Student: The surface this nanobody covers is a mostly helical patch, with hydrophobic side chains among polar and charged ones. It belongs to a bacterial F420-non-reducing hydrogenase iron-sulfur subunit D domain-containing protein.

The target sequence is: MKFNTVPKLTLFHCLNSFEEPSSPIDGCEVKTVRMACSSMTKDVHLLRAFEAGADAVLVLVCPGKSCRHAEGSLRASKRVDYVKTILDSIGMDGRRLNIFNTTAKDKGAITKIIQNTLLDLQTLGPNPALNHLN

The starting nanobody is: QVQLVESGGGLVQPGGSLRLSCVASGFTLSGSVVNWFRQAPGKEREFVAGVDGIIGMLYYADSVKGRFTVSRDDAKNTVYLQMNSLKPEDTGVYYCKRFDPRTRDSLWGQGTQVTVSS

A model of the two together, with the target as the first chain:
Amino acid sequence: MKFNTVPKLTLFHCLNSFEEPSSPIDGCEVKTVRMACSSMTKDVHLLRAFEAGADAVLVLVCPGKSCRHAEGSLRASKRVDYVKTILDSIGMDGRRLNIFNTTAKDKGAITKIIQNTLLDLQTLGPNPALNHLN
Amino acid sequence: QVQLVESGGGLVQPGGSLRLSCVASGFTLSGSVVNWFRQAPGKEREFVAGVDGIIGMLYYADSVKGRFTVSRDDAKNTVYLQMNSLKPEDTGVYYCKRFDPRTRDSLWGQGTQVTVSS
């Protein structure tokens, strides 16, 4: 199944993990959700993003002190793993959802994360969930 | 003891409708992923439709989109499959499956026969 338009990505991030680029990212539509601490992203937030039509969801967590609570980062990873099992069970594939430690200053790493996500989506295809009134 | 029981199957003409029920006993369906599968004679079980346990996101196989609707009634501990515009290719045994994402345990019902024939 091929995309009708470009893939849609939703990025949950804090000020320190991601800086929105000055120009659009080629090959995808990016929606950003800026949070005070992206390690606080909940399972509801992640599933609502897929329900709204995201083909993939990225949680970008900064490694700095403001988001550093060791249990916070670990809890975020466990929460992402929990949602991955749900995505697998409903036929969406957990590979659509990923979490990374990033800093906004490392634009090369962020670009690579997005490029790798787009490669995964070539295999996975568009979001199969019913997310519109038909 | 825990179980899922499907009901509501039967014989129906093409273009007709049926409503299947999946009733849980011995545990609460709330919080679980509930999927419907079907199996035609000589074929493997195939996914039909389902609902997640966190936000209630509904999802459907392409072959049933627009014709089938999943709903959930937590007060009755039941998930429904409303099947409209039935076709002979919808014939099979319909199963509900509960997946608990916390324990990763799955539980199948015994199935209910749906036959679409003139």
């Amino acid at each position: 199944m091929k995309f009708n338009t470009v893939p849609k990505l939703t990025l949950f991030h804090c000020l320190n993990s991601f800086e929105e680029p000055s120009s659009p990212i080629d090959g995808c539509e990016v929606k950003t959700v800026r949070m005070a601490c992206s390690s606080m992203t909940k399972d509801v937030h992640l599933l609502r993003a897929f329900e709204a039509g995201a083909d993939a969801v990225l949680v970008l967590v900064c490694p700095g002190k403001s988001c550093r609570h060791a249990e916070g980062s670990l809890r975020a990873s466990k929460r992402v793993d929990y949602v991955k099992t749900i995505l697998d069970s409903i036929g969406m594939d957990g590979r659509r959802l990923n979490i990374f430690n990033t800093t906004a200053k490392d634009k090369g790493a962020i670009t690579k994360i997005i490029q790798n996500t787009l490669l995964d989506l070539q295999t996975l295809g568009p979001n199969p969930a019913l997310n519109h009134l038909n | 003891q825990v179980q899922l029981v499907e009901s509501g199957g039967g014989l129906v003409q093409p273009g007709g409708s049926l409503r299947l029920s999946c009733v849980a006993s011995g545990f609460t369906l709330s919080g679980s992923v509930v999927n419907w599968f079907r199996q035609a004679p000589g074929k493997e079980r195939e996914f039909v439709a389902g609902v997640d346990g966190i936000i209630g996101m509904l999802y459907y196989a392409d072959s049933v989109k627009g014709r089938f609707t999943v709903s959930r009634d937590d007060a009755k501990n039941t998930v429904y499959l409303q099947m409209n515009s039935l076709k002979p290719e919808d014939t099979g045994v319909y199963y509900c499956k509960r997946f608990d994402p916390r324990t990763r345990d799955s539980l199948w019902g015994q199935g209910t026969q749906v036959t679409v024939s003139s």

How do they meet?

Tutor: All structures and binding changes here are computed from modelled interfaces, not measured. Numbering runs sequentially along each chain, without an antibody scheme. In the binder's CDR2 loop, Ile54 and Ile55 cover target Val44 and Leu47, Met57 meets Glu51, and Tyr59 meets Ile90. CDR3 lies against target Tyr82, Ile86 and Ser89, while Asn35 in CDR1 hydrogen-bonds to the Ser89 backbone.

Student: What does V33I do in CDR1?

Tutor: This variant is expected to be a weaker binder, so the starting design remains the current lead. Binder Val33 only grazes target Ile86, Ser89 and Ile90. Isoleucine adds just one carbon, yet the nanobody can no longer be placed reliably. Space may be limited there.

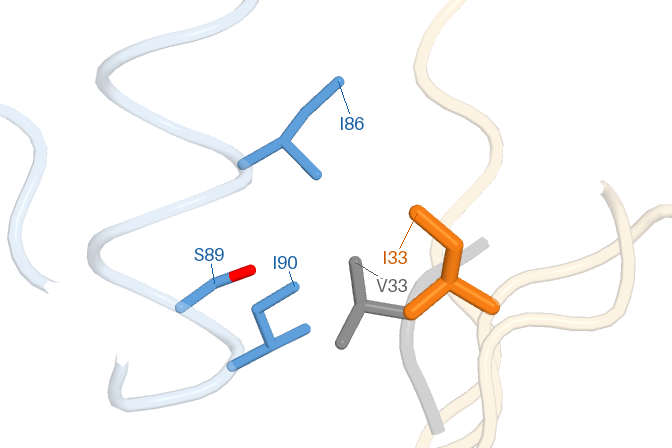
V33I is shown with the old side chain gray, the new one orange, and target Ile86, Ser89 and Ile90 blue. Throughout, dashed lines are the polar contacts of just the one model drawn; the text goes by what most predictions agree on, which may be fewer bonds.

Student: How about D52G with F99L?

Tutor: Weaker binding is expected, and neither is kept. Binder Asp52 lightly brushes target Leu47 and Ile86, and Phe99 rests on target Ser89. Glycine may loosen CDR2 and leucine lacks the flat ring, but the variant's placement is uncertain and the effects cannot be separated.

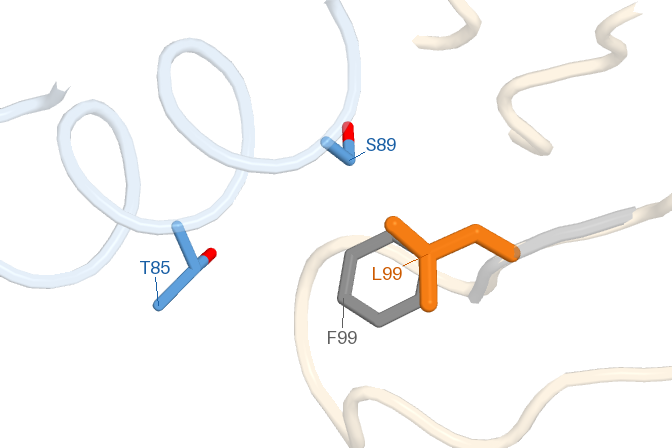
F99L appears beside target Thr85 and Ser89, with the variant laid onto the earlier pose.

Student: And F99V alone?

Tutor: It is expected to be a weaker binder than the current lead, which stays. No dependable arrangement emerges. Valine is short and branched, so it probably cannot cover target Ser89 as the ring does.

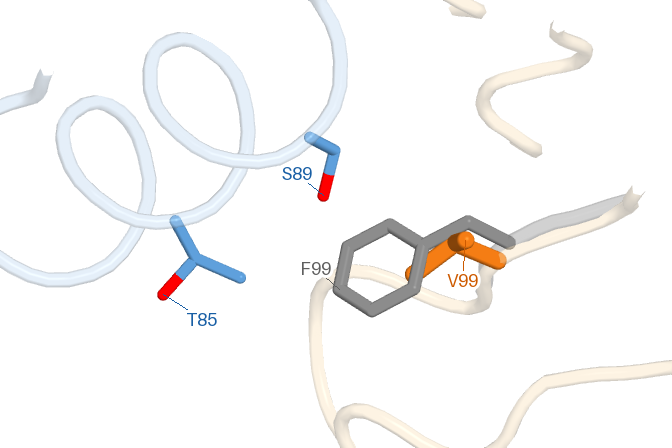
F99V is drawn with target Thr85 and Ser89.

Student: What happens with I54L and F99H?

Tutor: The pair is expected to make a stronger binder, and it becomes the current lead. Binder Leu54 keeps isoleucine's contacts with target Asp43, Val44, Leu47 and Ile86. His99 keeps a flat ring on target Ser89, which binder Val33 now also presses against. The fit may be snugger, though neither mutation can be credited alone.

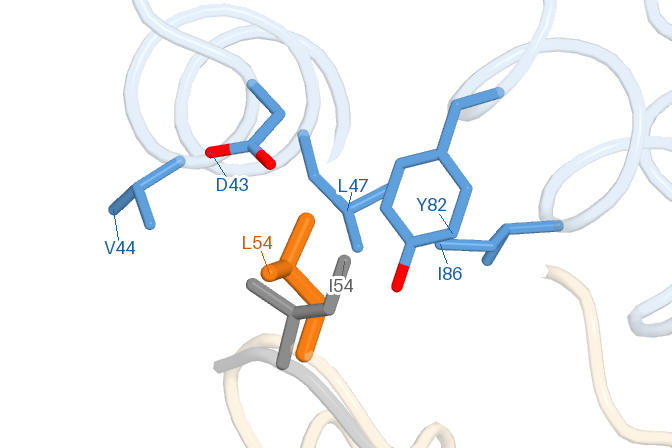
I54L is shown among target Asp43, Val44, Leu47, Tyr82 and Ile86.

Student: From there, what about L54F with L58S?

Tutor: A much weaker binder is expected, so both are dropped. Binder Leu54 nestles among target Asp43, Val44, Leu47 and Ile86, whereas Leu58 only skims target Leu133. Phenylalanine may be too bulky, or serine may unsettle the loop; there is no trustworthy pose to tell us.

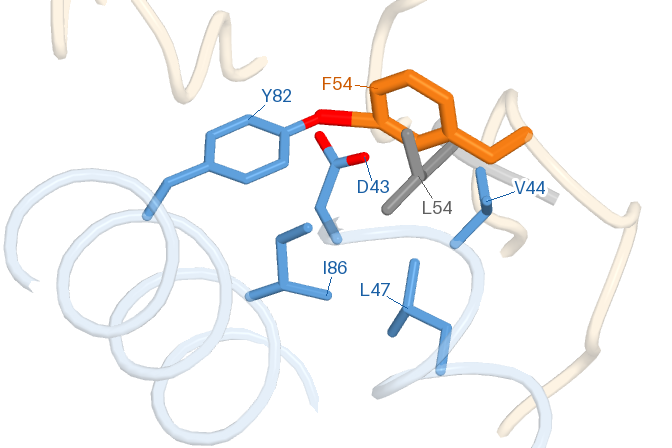
L54F is shown with target Asp43, Val44, Leu47, Tyr82 and Ile86.

Student: How does V33I fare alongside D52L?

Tutor: That variant is expected to bind far more weakly, and the current lead holds. In the lead, binder Val33 sits against target Ile86, Ser89 and Ile90, and Asp52 against target Leu47. The new contacts are unresolved. Since V33I is unfavorable alone in the starting design, it may contribute here too.

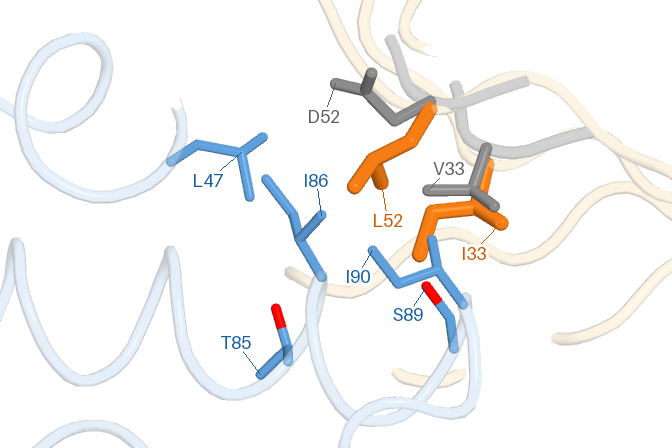
V33I and D52L are overlaid on the earlier pose near target Leu47, Ile86, Ser89 and Ile90.

Student: What about V33F and M57V?

Tutor: These are also expected to give a much weaker binder and are set aside. A large ring at binder position 33 could crowd target Ile86, Ser89 and Ile90, while valine lacks the reach that brings Met57 to target Glu51. Both are inferences, as the model finds no convincing placement.

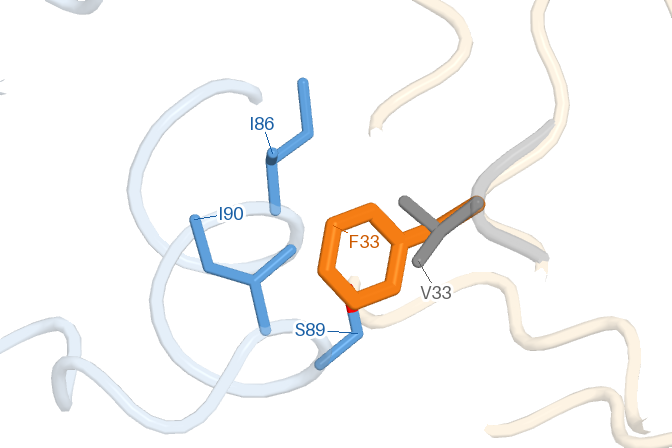
V33F is superimposed on the earlier pose beside target Ile86, Ser89 and Ile90.

Student: In CDR3, what do P101N and R102T do?

Tutor: Binding is expected to be far weaker, so neither carries forward. Binder Pro101 lies on target Tyr82 and Ile86, and Arg102 also leans on Tyr82. The variant has no reliable pose. Losing proline's rigidity and arginine's long side chain may leave the loop poorly matched to that aromatic surface.

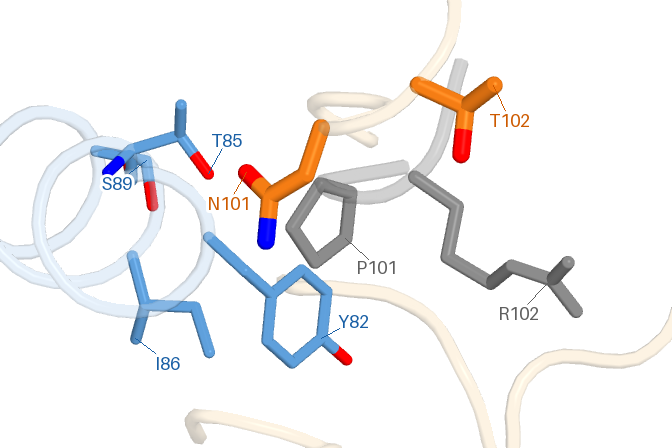
P101N and R102T are laid onto the earlier pose by target Tyr82, Thr85, Ile86 and Ser89.

Student: And D52L combined with H99F?

Tutor: This is expected to be a stronger binder, and it takes over as the current lead. Where binder Asp52 meets target Leu47, Leu52 reaches Ile86 and Ile90 as well. Replacing a charge with hydrocarbon plausibly suits that greasy patch, although the return to Phe99, still on target Ser89, may also matter. The binder's Ile55 backbone gains a hydrogen bond to target Arg48. Meanwhile, binder Val33 loses its contact with Ser89, and Leu54 those with Asp43 and Ile86.

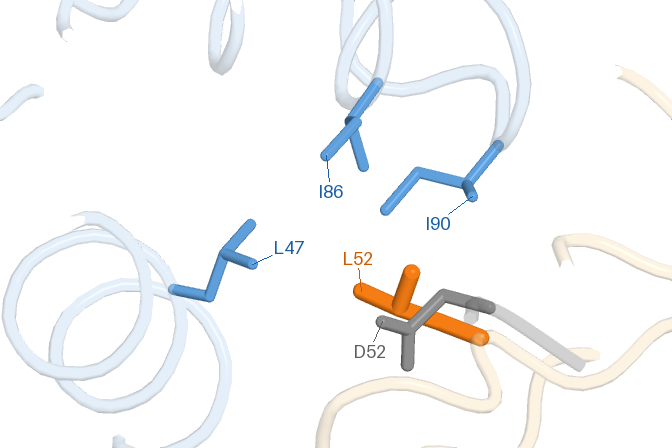
D52L is shown facing target Leu47, Ile86 and Ile90.

Student: What follows from N35S and M57N?

Tutor: The expectation is a much weaker binder, leaving the current lead in place. Serine may be too short to keep binder Asn35's hydrogen bond to the target Ser89 backbone, and asparagine may not replace Met57's long, flexible contact with target Glu51. The modelled complex is too uncertain to confirm either.

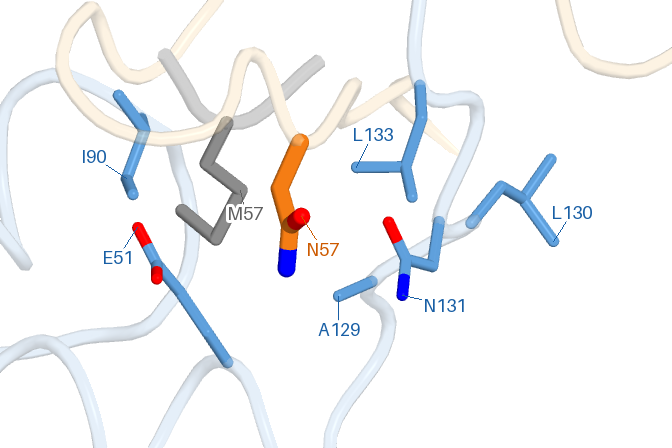
M57N is drawn with target residues including Glu51, Ile90 and Leu130.

Student: What does R104K change?

Tutor: Expected binding is essentially unchanged, and the current lead keeps arginine. Binder Arg104 rests on target Thr85, which lysine scarcely reaches, though it preserves the positive charge. Elsewhere, binder Lys65 gains a hydrogen bond to the backbone of target Asn131. These changes may be minor or may cancel.

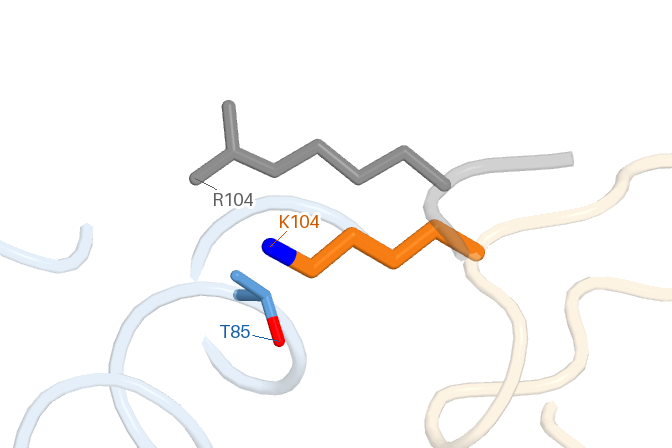
R104K appears next to target Thr85.

Student: How about F99I with R102K?

Tutor: Together they are expected to make a far weaker binder, and both are discarded. Binder Phe99 covers target Ser89 and Arg102 meets target Tyr82, but their replacements cannot be located with confidence. Isoleucine removes the ring, as leucine and valine do, and lysine lacks arginine's flat guanidinium group. Either loss could matter.

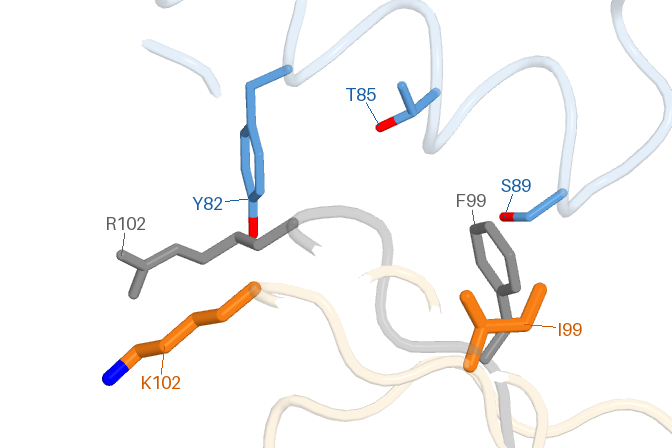
F99I and R102K are overlaid on the earlier pose with target Tyr82, Thr85 and Ser89.

Student: What about L52Y and Y59F?

Tutor: Much weaker binding is expected, so the current lead stands. Binder Leu52 fits against target Leu47, Ile86 and Ile90, and Tyr59 also touches Ile90. Tyrosine might overfill position 52, or the hydroxyl removed from position 59 might be useful. No clear pose distinguishes these explanations.

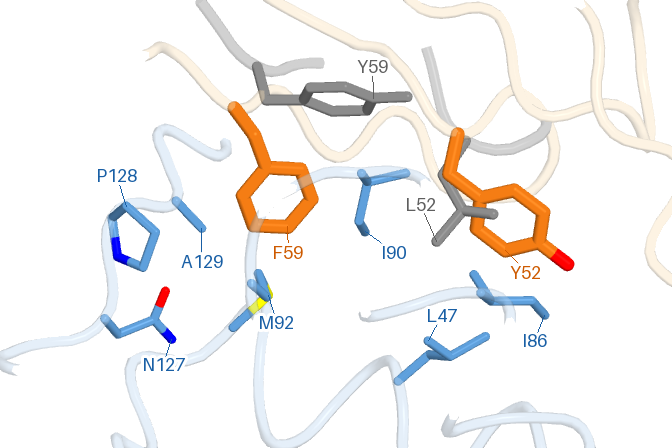
L52Y and Y59F are shown with target residues including Leu47, Ile86, Ile90 and Met92.

Student: And V33L with L52V?

Tutor: That swap is expected to yield a much weaker binder and is not retained. Binder Val33 and Leu52 both touch target Ile90, with Leu52 extending to Leu47 and Ile86. The variant's contacts are uncertain, but its composition is identical, which suggests that where the hydrophobic bulk sits matters.

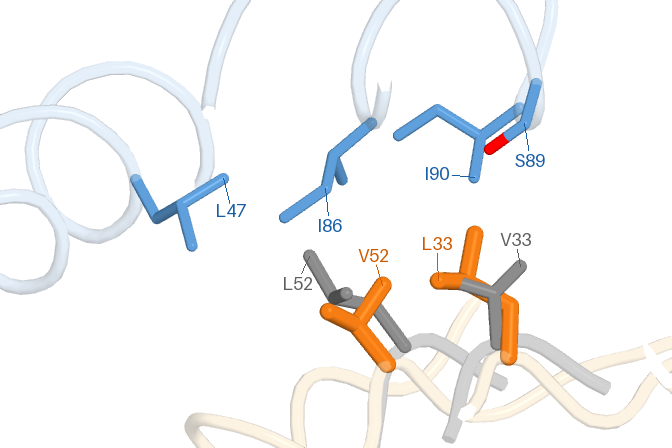
V33L and L52V appear beside target Leu47, Ile86, Ser89 and Ile90.

Student: What does G53F do?

Tutor: It is expected to produce a stronger binder, which becomes the current lead. Neither glycine nor phenylalanine at this CDR2 position touches the target consistently, although binder Val33 regains its contact with target Ser89. Direct contacts do not explain the result. Replacing flexible glycine may steady the loop.

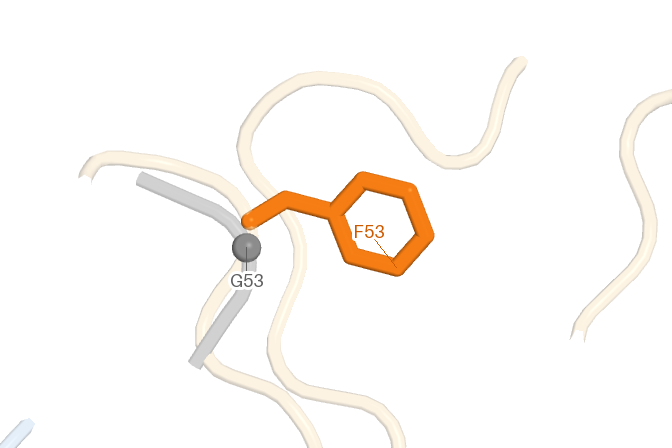
G53F is shown with no target residue close enough to be drawn.

Student: Which design comes out best overall?

Tutor: That one, carrying D52L, G53F and I54L, with position 99 back at phenylalanine. It is expected to be a much stronger binder than the start, although its interface is predicted with only moderate confidence.

Its sequence is: QVQLVESGGGLVQPGGSLRLSCVASGFTLSGSVVNWFRQAPGKEREFVAGVLFLIGMLYYADSVKGRFTVSRDDAKNTVYLQMNSLKPEDTGVYYCKRFDPRTRDSLWGQGTQVTVSS

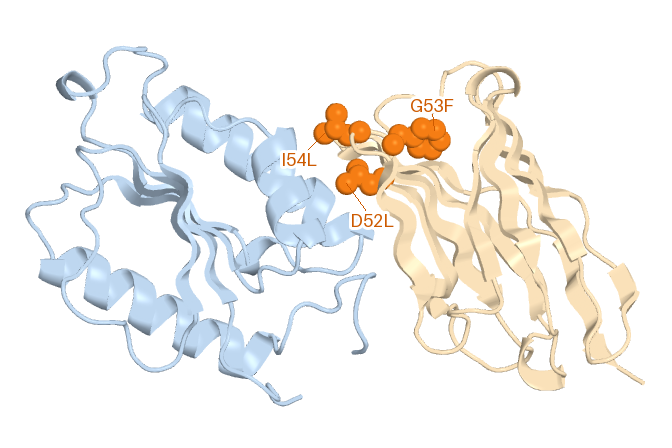
The whole final complex shows the target in pale blue and the binder in pale orange, with the D52L, G53F and I54L side chains as orange spheres.

Student: So what does this target want from a binder?

Tutor: The predictions favor a hydrophobic CDR2, with Leu52 on target Leu47, Ile86 and Ile90, Leu54 and Ile55 over target Val44 and Leu47, and phenylalanine rather than glycine at 53. Binder Met57 and Tyr59 extend that cover to target Glu51, Ile90 and Leu130. Around target Ser89, they favor a small Val33, a hydrogen-bonding Asn35 and a flat ring at 99. Binder Pro101 and Arg102 hold target Tyr82, while position 104 accepts arginine or lysine.

They disfavor enlarging Val33 or putting an aliphatic side chain at 99. Aromatic rings at 52 or 54, and shorter side chains at 35, 57 or 102, also look risky, though that evidence comes only from paired mutations.